Editing an antibody against ribosomal protein bS16

The target is small ribosomal subunit protein bS16, from the Terrabacteria group: MAVRIRLKRFGAKKQPSYRFVVADSREARNGKYIEALGYYNPMTEPATIVVDAEKTREWIKNGALPTESVRMLLVRAGIWDQVKGGRREGSPAKAAEMAAPNATATEAGRPPEA

The starting antibody Fv, numbered sequentially along each chain (H: marks heavy-chain residues, L: light-chain residues, and target residues have no prefix): VH: EVQLQESGPSLVKPSQTLSLTCSVTGDTITTDFWSWIRKFPGNKLEYMGYIDVFGNAEYHPSLKSRISITRDTSKNQHYLQLSSVTTEDTATYYCANLGNSYWGEGTLVTVSA VL: DIVLTQSPATLSVTPGDSVSLSCRASQSLGNKLHWYQQKSHESPRLLIKYASTRESGIPSRFSGSGSGTDFTLSINSVETEDFGMYFCQQAKDAIRTFGGGTKLEIK

Here is the predicted structure of the unmutated complex.
């Protein structure tokens, strides 16, 4: 089982926005998540990317796997080198431990505003 | 420098499918929304739709039954298909990234017998 | 569906004149209204974002005002390079819409 860093859709149907979330890969993309790391609003000019780099680095260090979309947005935000640089081969079991059912789901990212 | 370029046939017969390619250089198409917009001969603009970071598309309601926007991330291209065209679909077609104000040069597509 | 009505359809002016272009929305946009310029044989160019914020590289003779449903693009002392089409665009919805345009032409 794997813990992923992925986008979760928020916002109204006509005003999409996203959160960067840590989730069990078996959860549906828009299902429950363990922790929010930030948000992405593609509707702003320019698009807004806000990510907690320290939390993101810690999850990646412990074996959480960013999706392709997350990695590309972190590159665009200019923080990929910082968060990948903390990359140690953490076991998938350690990331799964951090994701255990007793872990608190959190809303760390800010909800999108229209 | 980011560049967008539209390509495809300049003449399409009525009832056929219009197919266009947007080639993007200098940026990766998976990091933003990419749009298709067209300008009619009377200088009216229509926003046709976009493809999001997941590769899912959303369309103007008036076009939804006959439009498709797709991508190929390995070629860094996105595509427009518009089926069952009529002469009213004659326009200059643009691909764009509105969030960063990137526009292609546009390509004129004429629909005629 | 958000409708944008631009007026006038055509403005005929002499270089040096100052002009105002109007855009009215069928529902409140807050400040989520952008202005584009399109000259002959060119792609649209963003002039003003969020009703009043000038895009980088746009001359200071261009300014935008308004909020809600009534918006104005002003050009102080039109230059020969300014002739062409001007469009407002609502950015409240992800599926954007454009106004019908105002043609700025030489008198």
């Amino acid at each position: 089982m794997a813990v992923r860093i992925r986008l979760k859709r928020f916002g109204a149907k006509k005003q999409p926005s996203y959160r960067f979330v840590v989730a069990d890969s078996r959860e549906a993309r828009n299902g429950k998540y363990i922790e929010a790391l930030g948000y992405y609003n593609p509707m702003t000019e320019p698009a807004t990317i806000v990510v907690d780099a320290e939390k993101t680095r810690e999850w990646i260090k412990n074996g959480a796997l960013p999706t392709e979309s997350v990695r590309m947005l972190l590159v665009r935000a200019g923080i990929w080198d910082q968060v990948k640089g903390g990359r140690r081969e953490g076991s998938p079991a350690k990331a799964a431990e951090m994701a255990a059912p007793n872990a608190t789901a959190t809303e760390a990212g800010r909800p999108p505003e229209a | 420098e980011v560049q967008l370029q539209e390509s495809g046939p300049s003449l399409v017969k009525p009832s056929q499918t219009l197919s266009l390619t947007c080639s993007v250089t200098g940026d990766t198409i998976t990091t933003d929304f990419w749009s298709w917009i067209r300008k009619f001969p009377g200088n009216k603009l229509e926003y046709m739709g976009y493809i999001d970071v997941f590769g899912n598309a959303e369309y103007h309601p008036s076009l939804k039954s006959r439009i498709s926007i797709t991508r190929d991330t390995s070629k860094n291209q996105h595509y427009l298909q518009l089926s069952s065209v009529t002469t009213e679909d004659t326009a200059t077609y643009y691909c764009a990234n509105l969030g960063n104000s990137y526009w292609g040069e546009g390509t004129l597509v004429t629909v005629s017998a | 569906d958000i409708v944008l009505t631009q007026s006038p359809a055509t403005l005929s002016v002499t270089p040096g004149d100052s002009v105002s272009l109007s855009c009215r929305a069928s529902q409140s946009l807050g400040n989520k209204l952008h202005w584009y310029q399109q000259k002959s044989h060119e792609s649209p160019r963003l002039l003003i974002k969020y009703a009043s914020t000038r895009e980088s590289g746009i001359p200071s003779r261009f300014s935008g005002s308004g909020s809600g449903t009534d918006f104005t693009l002003s050009i102080n002392s039109v230059e020969t390079e300014d002739f062409g089409m001007y469009f407002c665009q609502q950015a409240k919805d992800a599926i954007r819409t454009f106004g019908g345009g105002t043609k700025l032409e030489i008198k």

All structures and binding effects here are computed rather than measured, and they could be mistaken.

1. In which direction does L:Asp93Glu push predicted binding? Nowhere; it stays about level. This CDR-L3 residue rests against the target's Lys14, and the longer glutamate does the same. With the charge and the partner unchanged, the extra reach seems to offer nothing. The starting sequence remains the working design.

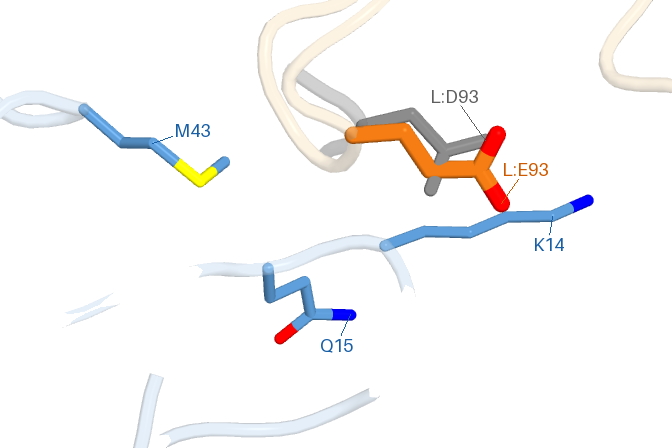
L:Asp93Glu beside Lys14, Gln15 and Met43, with the old side chain gray, the new one orange and the target's residues blue. In every panel, a dashed line is a polar contact in that particular model; the discussion ignores those that don't recur across predictions.

2. Weaker or stronger: the binder with H:Gly99Lys? Much weaker, the prediction says. The glycine in CDR-H3 just brushes the target loop at Thr44, Glu45 and Pro46, and with lysine there the complex cannot be modelled reliably. A long side chain may not fit where glycine has none. The glycine stays.

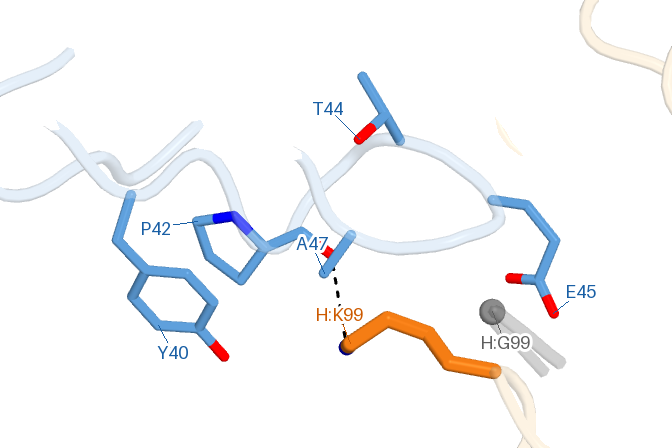
H:Gly99Lys with the target's Tyr40, Pro42, Thr44, Glu45 and Ala47.

3. Does L:Arg96Lys compromise recognition of the target? Yes, predicted recognition is badly compromised. The arginine in CDR-L3 only grazes Met43, so its contacts give little warning, yet the lysine version finds no dependable binding position. Since the charge is preserved, arginine's broad, hydrogen-bonding tip may be what matters. The edit is dropped.

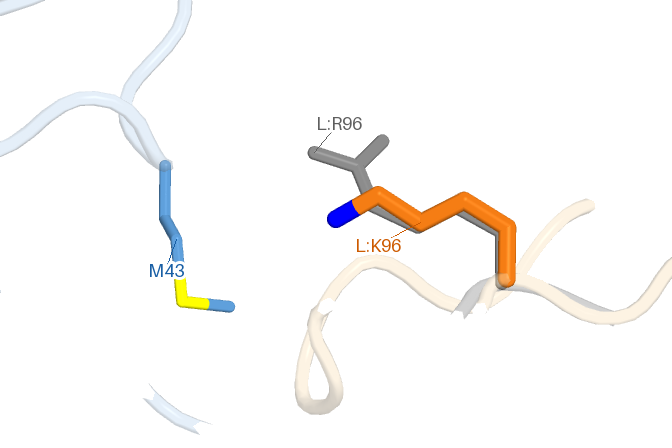
L:Arg96Lys near the target's Met43.

4. H:Thr30Ile with H:Phe33Leu: good idea or bad idea for binding? Good idea; predicted affinity rises sharply. Both sit in CDR-H1. The threonine hardly reaches Met72, whereas isoleucine settles against Glu68 and Ser69 on the same target helix. Leucine keeps the phenylalanine's contacts with Pro16 and Pro42 but gives up Tyr18. Closer packing on the helix is a plausible benefit, though neither edit can be credited alone. Both enter the working design.

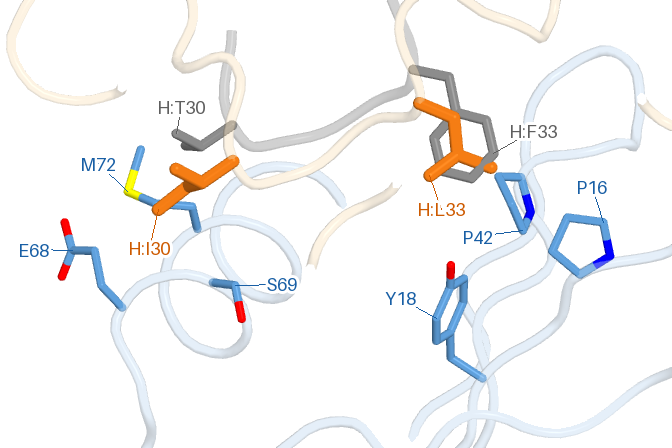
H:Thr30Ile and H:Phe33Leu among Pro16, Tyr18, Pro42, Glu68, Ser69 and Met72.

5. Does H:Glu58Leu undermine what the working design already does well? No, it keeps pace in the prediction. Acidic or hydrophobic, this CDR-H2 side chain leans on Lys13, so its charge appears unimportant. Elsewhere, H:Asp52 gains a hydrogen bond to Tyr18, and Glu45 gains a hydrogen bond from L:His34 and a salt bridge from L:Arg96. These bring no clear benefit, and the glutamate is kept.

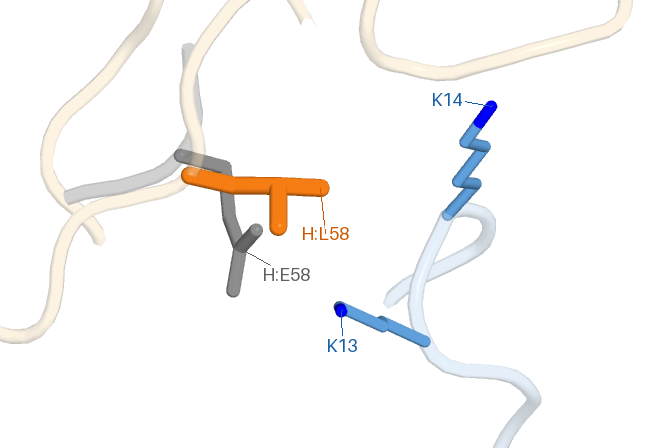
H:Glu58Leu next to Lys13 and Lys14.

6. In which direction does H:Ile30Phe push predicted binding? Downward. The ring leaves isoleucine's place on Glu68 and Ser69 and only skims Arg76. H:Val53 picks up Tyr40, but CDR-H1 loosens: H:Asp27 loses its salt bridge with Arg76, H:Thr28 leaves Met72, and H:Thr31 leaves Leu73. The rigid ring probably seats the loop less well on the helix, so isoleucine stays.

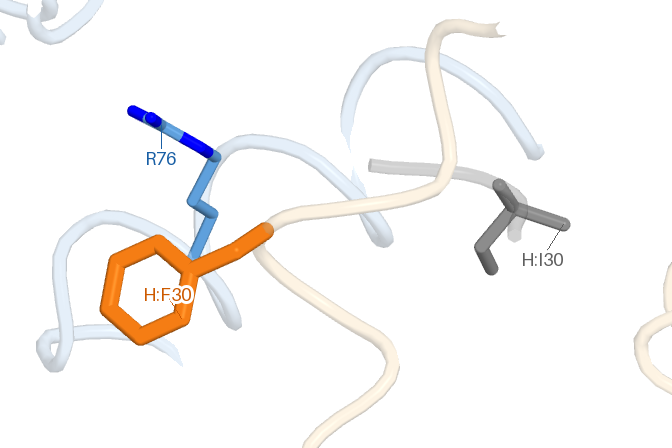
H:Ile30Phe near Arg76, with the old binder laid onto the new pose.

7. Weaker or stronger: the binder with H:Ile30Trp and H:Gly99Thr? Far weaker, as computed. Tryptophan keeps Glu68 and Ser69, adds Met72 and makes a backbone hydrogen bond to Ser69. Threonine presses on Met43 and Thr44, in a loop that glycine only brushed. L:His34 gains a hydrogen bond to Glu45, while L:Arg96 loses one to the Met43 backbone. The added bulk may crowd the interface, but the cost cannot be assigned to either edit. Neither is kept.

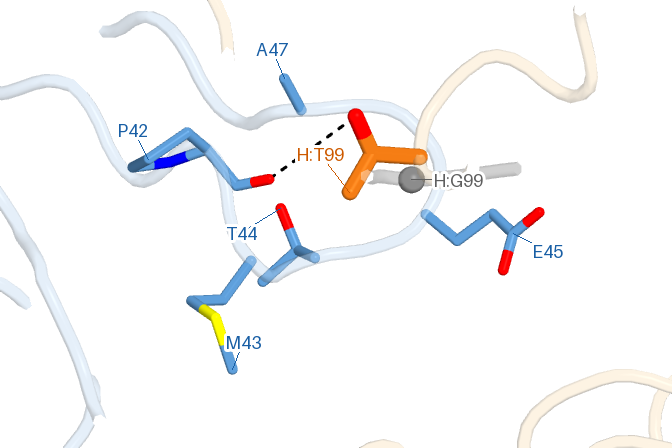
H:Gly99Thr beside the target loop from Pro42 to Ala47.

8. Does H:Tyr50Phe compromise recognition of the target? Yes, modelled recognition suffers. The tyrosine in CDR-H2 lightly touches Lys13 and Pro16; without its hydroxyl, only the faint Pro16 contact remains. So small a difference does not really explain the loss. The working design keeps its tyrosine.

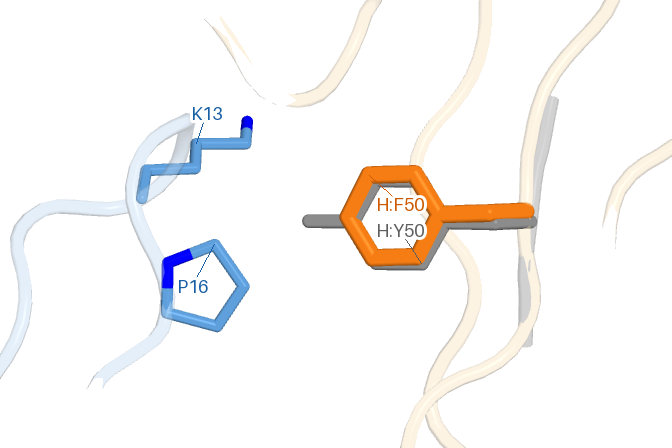
H:Tyr50Phe with Lys13 and Pro16.

9. H:Ile30Lys with H:Thr31Asn: good idea or bad idea for binding? Bad idea; predicted binding drops steeply. Lysine forms a salt bridge with Glu68 but lets go of Ser69. The threonine had hydrogen-bonded to Tyr40 and Arg76 and nestled against Ser69, Met72 and Leu73, whereas asparagine holds no lasting contact. The H:Asp27 salt bridge with Arg76 also goes. Together, these polar side chains seem a poor match for the helix's partly hydrophobic face, and both are discarded.

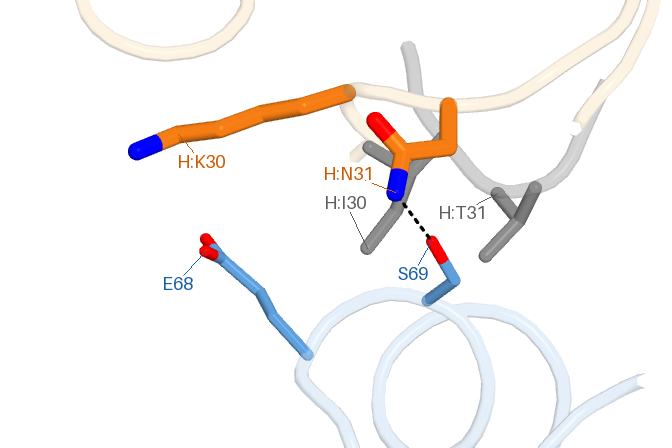
H:Ile30Lys and H:Thr31Asn near Glu68 and Ser69, with the old binder laid onto the new pose.

10. Does H:Leu33Asn undermine the working design's hold on the target? No, its predicted binding is about the same. Leucine lies against Pro16 and Pro42, while asparagine scarcely meets Pro42, and L:His34 gains a hydrogen bond to Glu45. Either the proline packing is dispensable or the new bond makes up for it. With nothing gained, leucine stays.

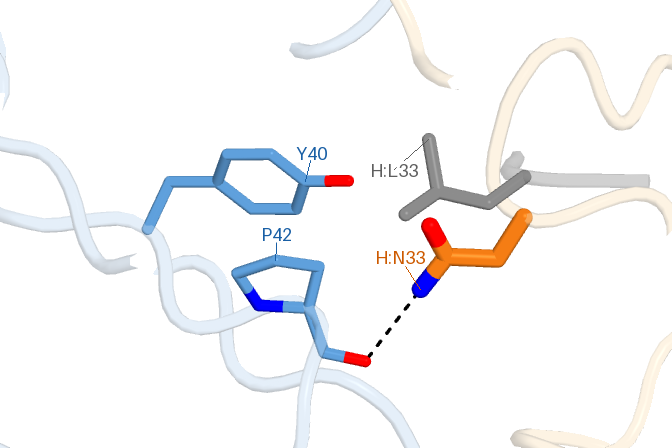
H:Leu33Asn near Tyr40 and Pro42, with the old binder laid onto the new pose.

11. In which direction does H:Asp52Thr push predicted binding? Steeply downward. The aspartate in CDR-H2 sits at the edge of contact with Arg9 and Tyr18, and the threonine version yields no trustworthy complex. Those faint contacts explain little, though the negative charge may complement Arg9 or help shape the binder's loop. The aspartate is retained.

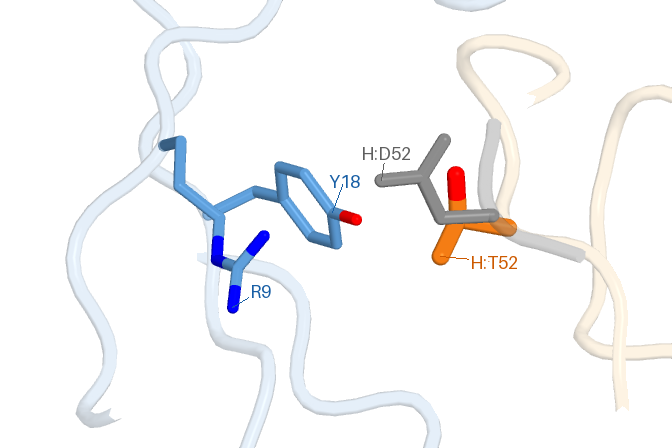
H:Asp52Thr facing Arg9 and Tyr18.

12. Weaker or stronger: the binder with L:His34Lys? Stronger, by prediction. The histidine in CDR-L1 barely reaches Glu45, but lysine, longer and reliably positive, forms a salt bridge with it. That pairing apparently outweighs the loss of the hydrogen bond between L:Arg96 and the Met43 backbone. The lysine joins the working design.

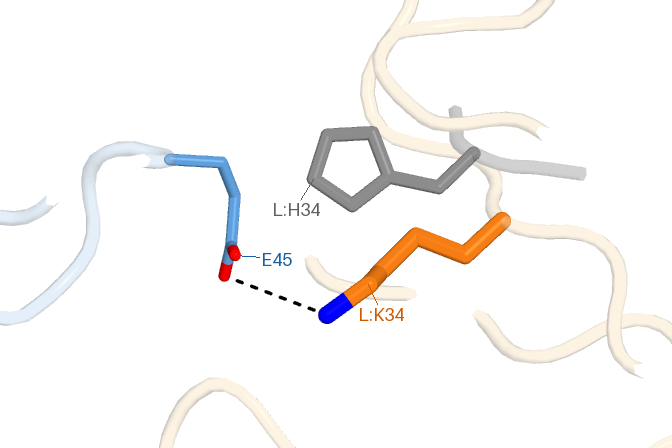
L:His34Lys with the target's Glu45.

13. Does H:Thr31Pro compromise recognition of the target? Yes, it is predicted to. Proline keeps Met72 and Leu73 but lacks threonine's hydrogen bonds to Tyr40 and Arg76. Its neighbors also shift: H:Ile30 trades Glu68 and Ser69 for Arg76, and H:Ile29 replaces H:Thr28 on Met72. Proline's constrained backbone may pull CDR-H1 out of register with the helix. The edit is set aside.

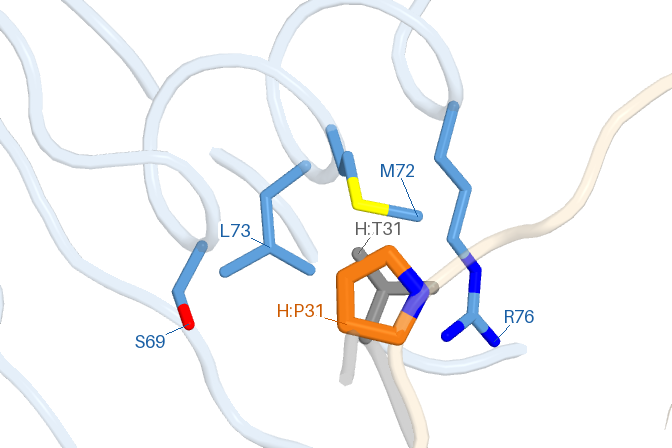
H:Thr31Pro against Ser69, Met72, Leu73 and Arg76.

14. H:Thr31Ile: good idea or bad idea for binding? Good idea; computed affinity rises. Isoleucine also gives up threonine's hydrogen bonds, but it spreads across Ser69, Met72, Leu73 and Arg76. Next door, H:Asp32 gains a backbone hydrogen bond to Tyr40 and a salt bridge with Arg76. L:Lys34 nestles against Glu45, although H:Leu98 leaves Pro42. Branched like threonine but more hydrophobic, isoleucine likely fills the helix face while its neighbor takes over the polar work. It is carried forward.

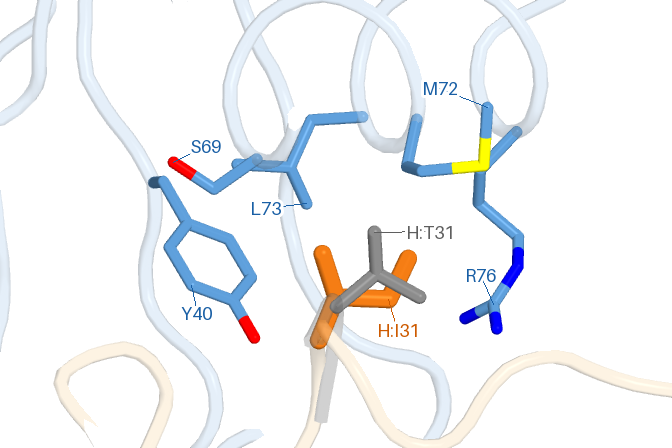
H:Thr31Ile among Tyr40, Ser69, Met72, Leu73 and Arg76.

15. Does H:Leu33Asp undermine what the working design does well? Yes, predicted binding falls. Leucine rests on Pro42 and aspartate hardly touches it, though H:Val53 gains Tyr40. Asparagine lost much the same packing without penalty in an earlier design, so the likelier problem is a negative charge beside a nonpolar proline. Leucine is kept.

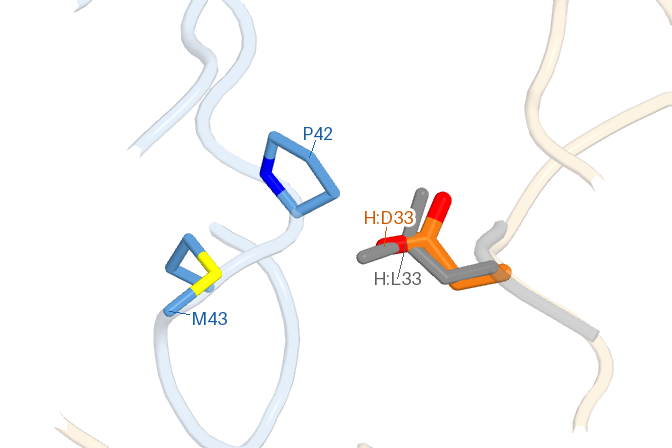
H:Leu33Asp beside Pro42 and Met43.

16. In which direction does H:Gly99Lys push predicted binding in the current working design? Downward. Glycine only skirts Glu45 and Pro46, while lysine pushes against Glu45 and Ala47 and comes near the like charge of Arg76. H:Lys64 similarly approaches Lys13. New contacts from H:Asp32 to Tyr40 and H:Glu58 to Lys13 appear, but Glu45 loses its backbone hydrogen bond with L:Lys49 and its salt bridge with L:Arg96. Crowding and repulsion are both plausible causes, and glycine stays.

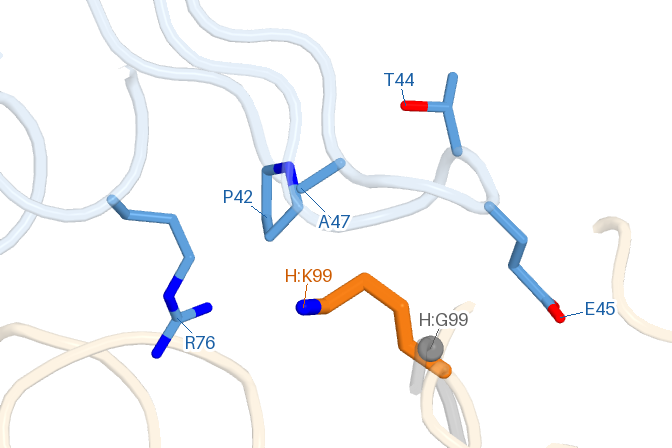
H:Gly99Lys with Pro42, Thr44, Glu45, Ala47 and Arg76.

17. Weaker or stronger: the binder with H:Leu33His? Weaker in the model. Histidine keeps leucine's Pro42 contact, adds Pro16 and Tyr18, and hydrogen-bonds to Tyr18. Across the interface, however, the L:Lys49 hydrogen bond and the L:Arg96 salt bridge to Glu45 both disappear. The local gain may come at the expense of the light chain's grip, so the working design is unchanged.

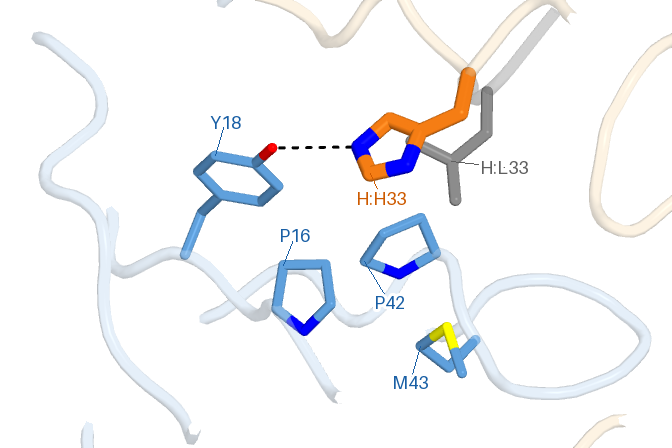
H:Leu33His among Pro16, Tyr18, Pro42 and Met43.

18. Does H:Thr28Tyr compromise recognition of the target? Yes, predicted recognition declines. Both side chains lie on Met72, so the larger ring finds no new partner for this CDR-H1 position. The backbone hydrogen bond to Tyr40 passes from H:Asp32 to H:Ile31, H:Asp52 pairs with Arg9, and H:Glu58 meets Lys13. L:Arg96 again loses its salt bridge with Glu45, which may contribute, though these mixed changes give no clear explanation. The threonine stays.

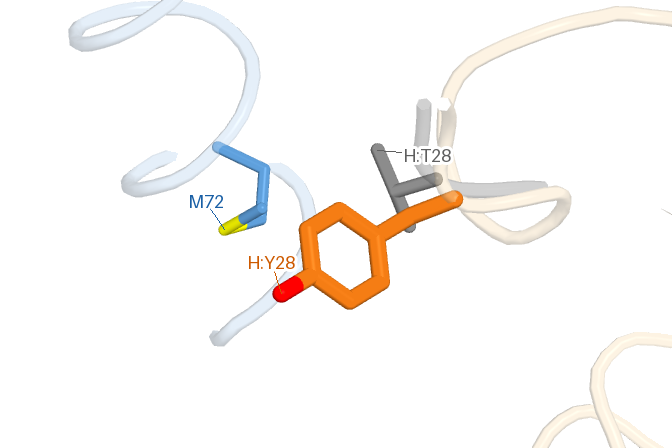
H:Thr28Tyr on the target's Met72.

The best design overall comes from step 14 and carries H:Thr30Ile, H:Thr31Ile, H:Phe33Leu and L:His34Lys. It is predicted to bind far better than the starting antibody, through a confidently modelled interface.

Its sequence is: VH: EVQLQESGPSLVKPSQTLSLTCSVTGDTIIIDLWSWIRKFPGNKLEYMGYIDVFGNAEYHPSLKSRISITRDTSKNQHYLQLSSVTTEDTATYYCANLGNSYWGEGTLVTVSA VL: DIVLTQSPATLSVTPGDSVSLSCRASQSLGNKLKWYQQKSHESPRLLIKYASTRESGIPSRFSGSGSGTDFTLSINSVETEDFGMYFCQQAKDAIRTFGGGTKLEIK

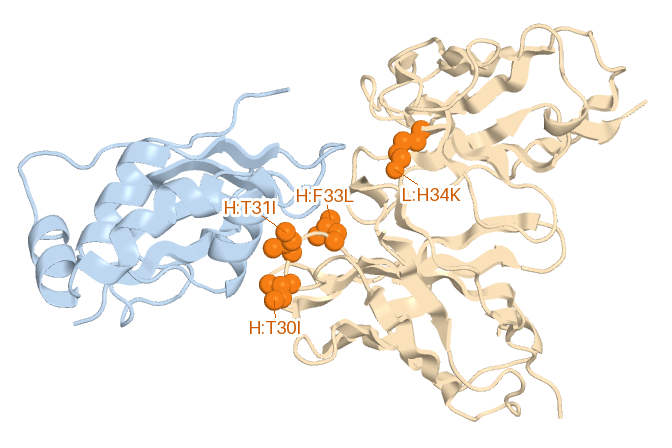
The final complex, with the target pale blue, the binder pale orange and the side chains that differ from the start as orange spheres.

So what does this target want? On the helix bearing Glu68, Ser69, Met72, Leu73 and Arg76, the predictions favor branched hydrophobic side chains, with isoleucine at H:30 and H:31. H:Thr28 lies beside them, while the acidic H:Asp27 and H:Asp32 pair with Arg76. At Glu45 they favor positive partners, L:Lys34 and L:Arg96, supported by hydrogen bonds from L:Lys49 and L:Tyr50 to its backbone.

A modest, uncharged side chain suits H:33, next to Pro42. The hydrophobic H:Val53 and H:Phe54 cover Leu7 and Tyr18, and L:Ala94 bonds backbone to backbone with Lys14, though these positions go untested. H:58 and L:93 tolerate the edits tried.

The predictions argue against aromatic rings at H:28 and H:30, proline at H:31, aspartate or histidine at H:33, and added bulk at H:Gly99. They also favor keeping H:Tyr50, H:Asp52 and L:Arg96, where even conservative-looking edits cost predicted binding despite faint initial contacts. Extra contacts alone are a poor guide, especially when they come with a looser hold on the helix or on Glu45.